# Shaping a minibinder against a MarR/EmrR family regulator

The surface this binder covers has two parts: helices that present small side chains amid lysines and arginine, and strands bearing isoleucines, a tyrosine and more positive charge. It belongs to EmrR, a MarR/EmrR family transcriptional regulator from Caudoviricetes.

Target sequence, possibly a single domain: MITITKPVFSDNAKKVLKHLQENQGKDETFKDIAKAVHLTDKATNCIITSSLVRKGYAVRELQPDGGTNFIRLTDEGMKVDPEITVTYTK

The binder has 63 residues, forming two helices joined by a loop.

Starting sequence: MNEKEEKEKILEAFVEDELVLMFEEKVAEEDGETTEEEAEEELEEFKEKYGEALYEFYRELLL

Co-folded model of the target and the binder:
Amino acid sequence: MITITKPVFSDNAKKVLKHLQENQGKDETFKDIAKAVHLTDKATNCIITSSLVRKGYAVRELQPDGGTNFIRLTDEGMKVDPEITVTYTK
Amino acid sequence: MNEKEEKEKILEAFVEDELVLMFEEKVAEEDGETTEEEAEEELEEFKEKYGEALYEFYRELLL
Repeated sequence: MITITKPVFSDNAKKVLKHLQENQGKDETFKDIAKAVHLTDKATNCIITSSLVRKGYAVRELQPDGGTNFIRLTDEGMKVDPEITVTYTK
Repeated sequence: MNEKEEKEKILEAFVEDELVLMFEEKVAEEDGETTEEEAEEELEEFKEKYGEALYEFYRELLL
């Protein structure tokens, strides 16, 4: 029997998710988040796509005037434990 | 669906999550700005480039 357990979120994705969970209600772009968690703008924007939006934990809120989107947690994003793991057993 | 097909489907999901973790490590070293569309394209390019090899590695290990 082979069992593999790994984190769902990368270390940097955990930082981004925790920040958003602790600052619900704030209007933050990906650049605001990057500054707060001390990551590059690119790394942060990529994480938002790959770990948060893709999995349904966040959405990008379109701005009517074409400004940079705000990042919002979904209900699932507000509840998810950033430290969850996933296990695959053969 | 049989047991083998079920395991392959679960394996595909596992591999995609692993690709995402690898992708996020790769971009952590990169500077510059990326639009939302470019971030999506970079993820898909990474999955296309490395996905088959990683899938076959885990398939051989786990199945």

All structures and outcomes here are computed, and none has been checked by experiment. Each candidate is made from, and compared with, the best design so far, called the parent. Substitutions are always in the binder, and residues on the other chain are marked as the target's.

## 1. L21→P/E30→K/E42→K

Binder L21 rests on target S10, while E30 and E42 form salt bridges with target K42. What happens with a proline and two lysines in their places?

The candidate is expected to be a far weaker binder, and no reliable bound arrangement emerges. Proline may disrupt the first helix and the lysines may repel target K42, but these effects cannot be separated.

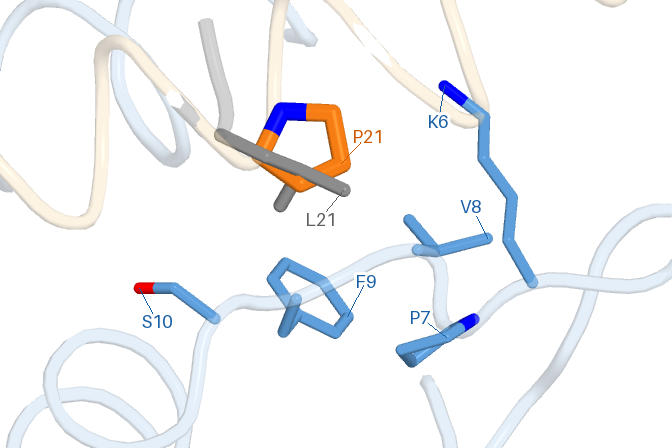
L21→P is laid onto the parent's pose near target F9 and S10, with the old side chain gray, the new one orange and target residues blue. Each close-up shows one of several predicted models, with close polar atoms joined by dashes; the description keeps to bonds found in a majority of the models.

## 2. F14→Y/G32→Q/E36→Q

Binder F14 packs against target I4, K6 and Y88, G32 grazes target D41 and K42, and E36 bonds with target R60 and N69. How do a tyrosine and two glutamines fare?

Weaker binding is expected. Y14 keeps its packing and adds a backbone hydrogen bond with target K6, and Q32 hydrogen-bonds to target K42. Q36 retains only packing on target R60. Losing glycine's flexibility in the loop may outweigh the new bonds.

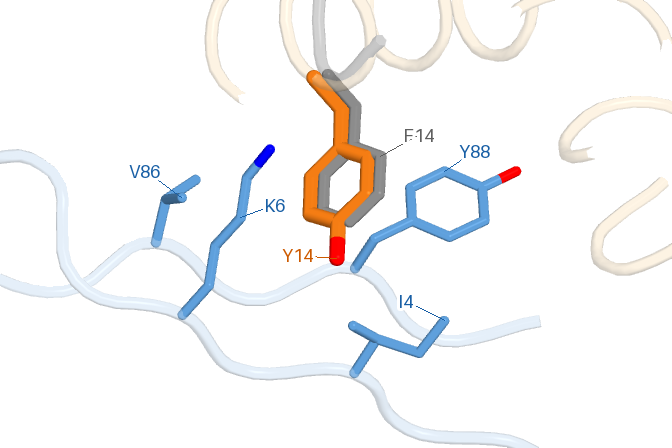
F14→Y is shown among target I4, K6 and Y88.

## 3. E40→Y/L43→K/L62→Y

In the second helix, E40 lies against target T49, L43 against target S50, and L62 against target I4 and Y88. What do two rings and a lysine do here?

They are expected to make a weaker binder. Y40 moves to target R54, K43 scarcely reaches target S50, and Y62 meets target I2, I4 and K90. Binder E16 loses its salt bridge to target R54. A more positive helix plausibly suits this basic area less well.

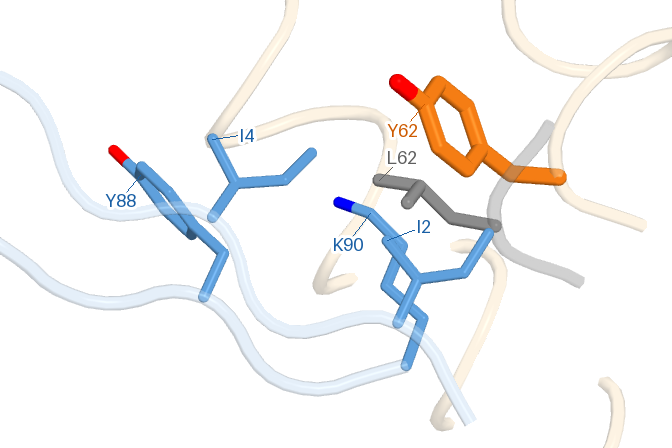
L62→Y appears beside target I2, I4, Y88 and K90.

## 4. E30→K/D31→Q/E36→K

Binder E30 pairs with target K42, D31 brushes target T40 and K42, and E36 pairs with target R60. Does replacing these acids matter?

Predicted binding is about the same, and the parent stays. K30 keeps a backbone hydrogen bond with target T40 despite the like charge nearby, and K36 still lies on target R60. Binder E44 replaces E16 as a partner of target R54. The lost salt bridges appear dispensable here.

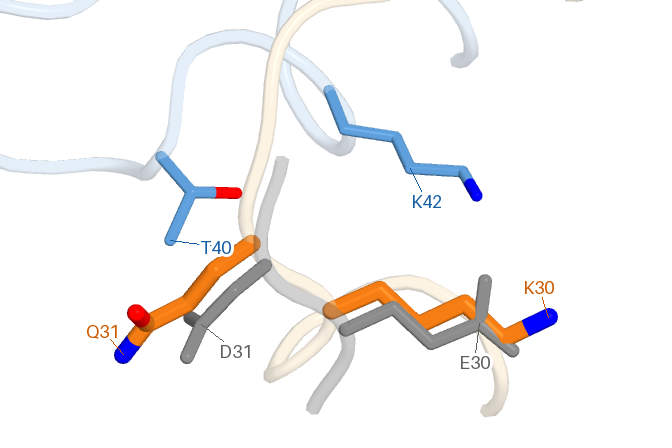
E30→K/D31→Q is drawn with target T40 and K42.

## 5. K7→V/D17→E/L62→D

Binder K7 skims target Y88, D17 bridges to target R54 and K55, and L62 covers target I4 and Y88. What follows from changing all three?

The candidate is expected to bind much like the parent, which is kept. V7 has no lasting contact, E17 preserves the bridges, and D62 pairs with target K90. That pairing may offset lost packing, including that of binder I10 on target Y88.

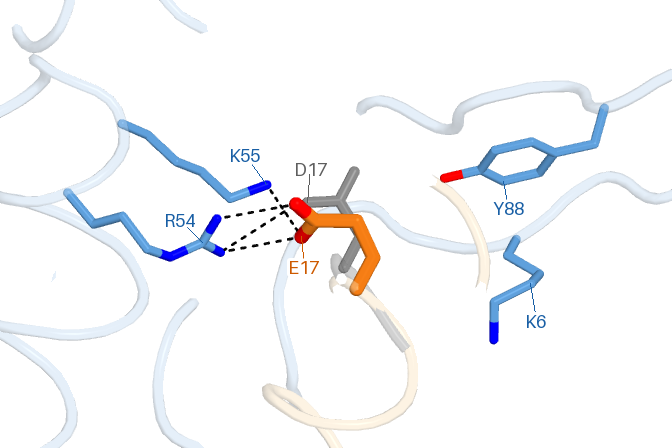
D17→E is shown with target R54, K55 and Y88.

## 6. A28→I/G32→Y/E36→S

Binder A28 lightly touches target N12 and A43, G32 sits by target D41 and K42, and E36 engages target R60 and N69. What if the first two grow and the third shrinks?

A much weaker binder is expected, with no dependable model of the complex. Since candidate 4 tolerates losing E36, crowding at position 28 or 32 is the likelier cause.

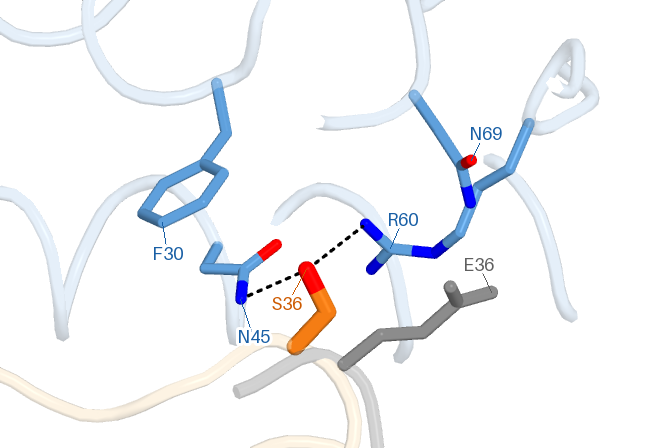
E36→S appears near target N45, R60 and N69.

## 7. E33→F/E36→V/E40→R

Binder E33 pairs with target K31, E36 pairs with target R60, and E40 leans on target T49. How do two hydrophobic residues and an arginine compare?

The result is expected to be a weaker binder. F33 packs against target F30 and K31, V36 stays on target R60, and R40 only grazes target T49. As in candidate 3, removing acid near target R54 may contribute.

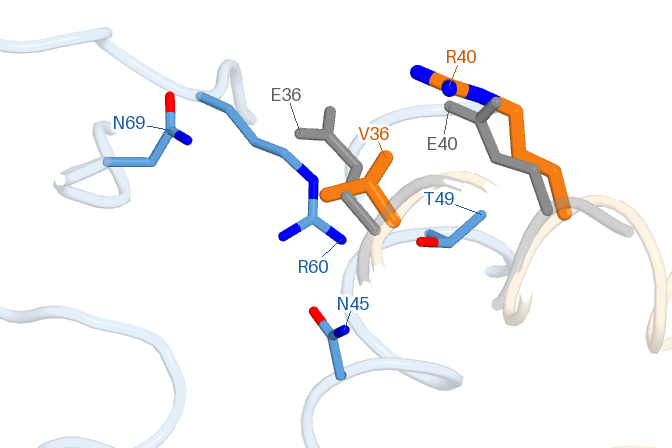
E36→V/E40→R is drawn with target T49, R60 and N69.

## 8. E24→L/D31→E/A39→Q

Binder E24 hydrogen-bonds to target S10, S50 and S51, D31 lies loosely by target T40 and K42, and A39 sits on target C46. What comes of leucine, glutamate and glutamine here?

Binding is predicted to weaken. L24 packs against target C46 and I47 but cannot bond to the serine hydroxyls, probably the main cost. E31 stays peripheral. Q39 gains a hydrogen bond to target T49, while binder F23 loses its packing on target S50.

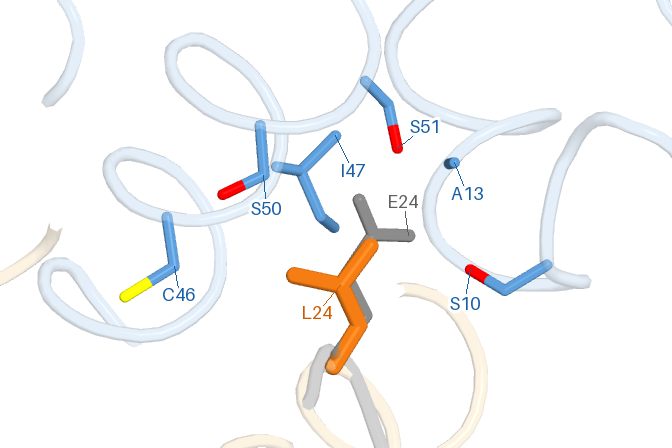
E24→L is shown among target S10, C46, I47, S50 and S51.

## 9. F14→L/T34→S/L43→V

Binder F14 contacts target I4, K6 and Y88, T34 meets target K42 and N45, and L43 touches target S50. What is the effect of trimming each?

This candidate is expected to be a stronger binder and becomes the parent. L14 keeps the same partners, S34 packs and hydrogen-bonds with target N45, and V43 also reaches target R54. Binder A13 and D17 gain hydrogen bonds with target Y88, and E40 bridges to target R54, although E16 and D17 each give up a salt bridge. Smaller side chains may let the helices settle more favorably.

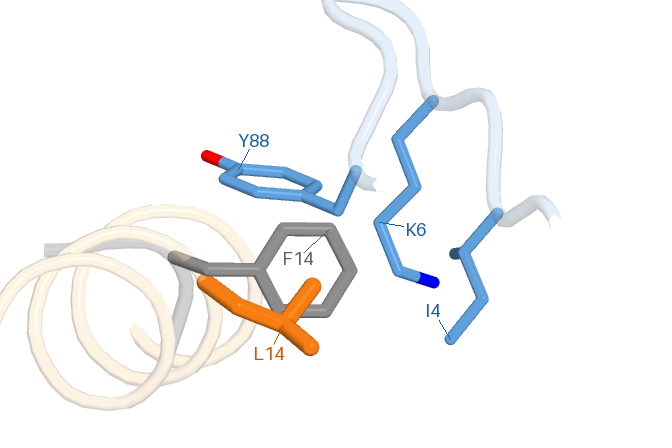
F14→L appears against target I4, K6 and Y88.

## 10. D31→E/G32→W/E36→Y

Binder D31 and G32 just reach target K42, and E36 pairs with target R60. How does the design respond to a longer acid and two aromatics?

It is expected to be a far weaker binder and cannot be placed reliably on the target. As in candidate 6, a large ring replaces G32, suggesting that the loop needs glycine's size or flexibility.

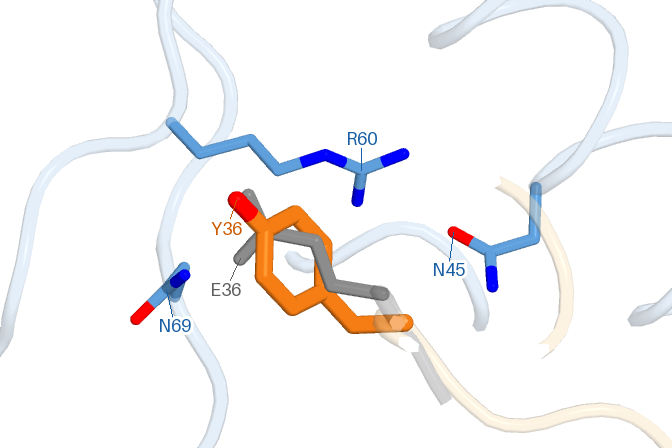
E36→Y is drawn near target N45, R60 and N69.

## 11. V20→Q/L21→W/G32→E

Binder V20 rests on target S50, L21 rests on target S10, and G32 skims target K42. What do larger side chains bring?

The prediction is a weaker binder. Q20 hydrogen-bonds to target S51 and K55, W21 extends to target P7, and E32 pairs with target K42. However, binder L14, E24 and V43 lose packing on target K6, S10 and S50 respectively, so the additions may disturb the existing fit.

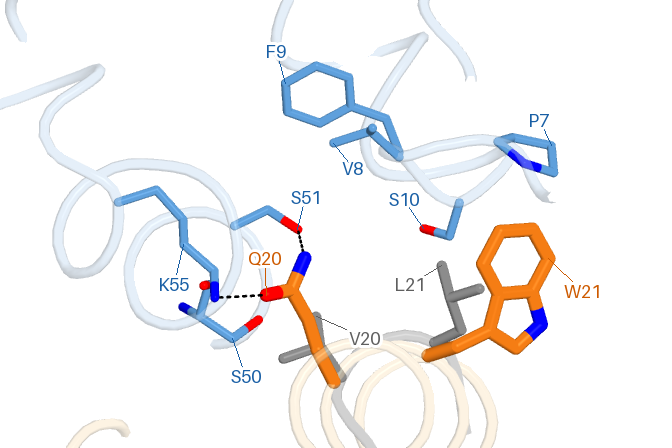
V20→Q/L21→W is shown with target P7, S10, S50, S51 and K55.

## 12. F23→Y/E30→K/D31→F

Binder F23 covers target C46 and S50, E30 bridges to target K42, and D31 brushes target T40 and K42. What changes with an added hydroxyl, a reversed charge and a new ring?

Expected binding is weaker. Y23 keeps its partners, K30 loses the salt bridge, and F31 lies on target T40. Binder A39 loses packing on target N45 and C46, as does V43 on target S50. Candidate 4 tolerates E30→K, so the other substitutions may be shifting the second helix.

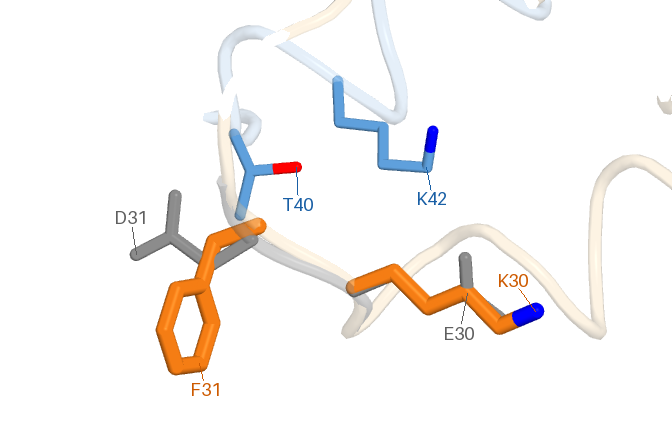
E30→K/D31→F appears beside target T40 and K42.

## 13. A13→I/E36→T/E40→D

Binder A13 has a backbone hydrogen bond with target Y88, while E36 and E40 pair with target R60 and R54 respectively. Where do isoleucine, threonine and aspartate leave the design?

It is expected to bind about equally well, so the parent remains. I13 makes no persistent contact, T36 hydrogen-bonds to target R60, and D40 keeps the salt bridge. At target Y88, regained packing by binder L62 may balance the lost hydrogen bonds.

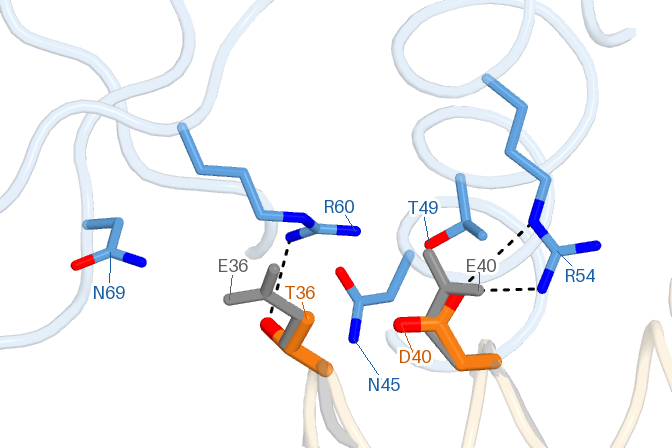
E36→T/E40→D is drawn with target T49, R54 and R60.

## 14. I10→L/F23→E/L63→P

Binder I10 packs against target Y88, F23 covers target C46 and S50, and L63 has a backbone hydrogen bond with target K90. What results from an isomer, an acid and a proline?

A far weaker binder is expected, with no trustworthy bound structure. Burying a charge where the phenylalanine sits seems the likeliest cause, though that substitution is not tested alone.

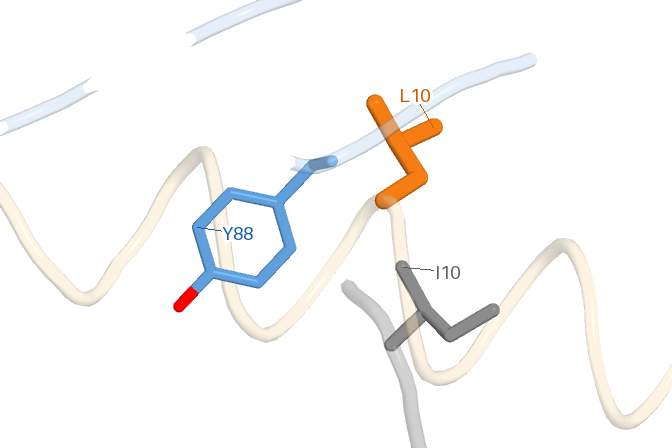
I10→L is laid onto the parent's pose beside target Y88.

## 15. E33→S/S34→V/E36→A

Binder E33 has no lasting contact in this parent, S34 meets target K42 and N45, and E36 pairs with target R60. How do small, uncharged replacements perform?

They are expected to give a stronger binder and are carried forward. S33 lightly touches the target around K31 and K42, V34 packs on target K42 with a backbone hydrogen bond to target N45, and A36 still touches target R60. Binder E24 gains a bond to the backbone of target S51. With other contacts lost, the gain has no clear explanation.

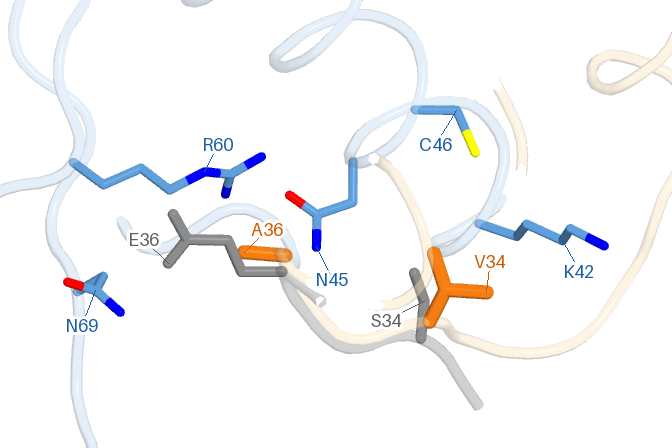
S34→V/E36→A is shown near target K42, N45 and R60.

## 16. A13→E/E18→D/E52→K

Binder A13 has a backbone hydrogen bond with target Y88, E18 pairs with target K6, and E52 has no stable target partner. What does rearranging charges here do?

The candidate is expected to be a stronger binder and replaces the parent. E13 only grazes target Y88, D18 keeps the salt bridge, and K52 stays unengaged. Binder D17, A39 and E44 gain packing on target Y88, T49 and R54 respectively, so the benefit may be indirect.

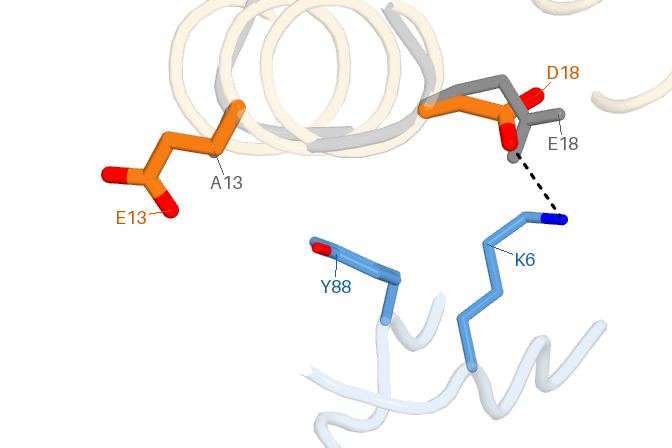
A13→E/E18→D appears with target K6 and Y88.

## What this target wants from a binder

Candidate 16 is the best design overall and is expected to be a far stronger binder than the start. It carries A13→E/F14→L/E18→D/E33→S/T34→V/E36→A/L43→V/E52→K.

Final sequence: MNEKEEKEKILEELVEDDLVLMFEEKVAEEDGSVTAEEAEEEVEEFKEKYGKALYEFYRELLL

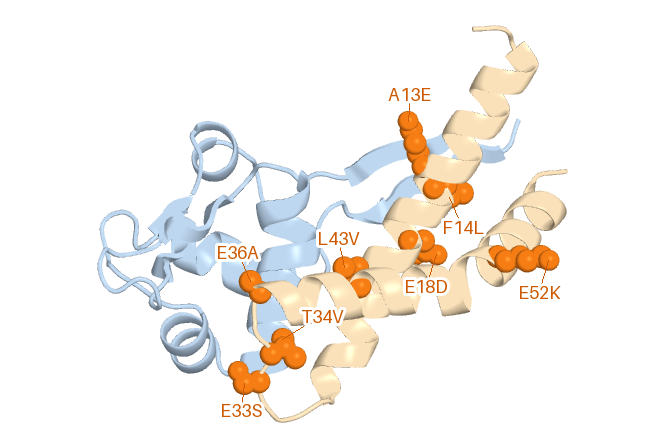
The final complex shows the target in pale blue and the binder in pale orange, with side chains that differ from the start as orange spheres.

The predictions favor hydrophobic side chains at binder positions 10, 14, 58 and 62, over the target's strand residues I2, I4 and Y88. Leucine suffices at 14. Binder V20, L21, F23 and V27 supply nonpolar packing around E24, whose carboxylate bonds to target S10, S50 and S51.

Acids suit positions facing the target's positive charges: 18 for target K6, 30 and 42 for target K42, and 40 and 44 for target R54. Not every salt bridge is needed, since alanine serves at 36. In and near the loop, the predictions favor compact residues, particularly binder G32, whose backbone bonds to that of target K42.

Because substitutions come in groups, individual blame remains an inference. Still, the predictions argue against replacing G32, putting proline in the first helix, placing charge at 23, removing the acid at 24 or 40, and adding bulk that wins new contacts at the expense of existing packing.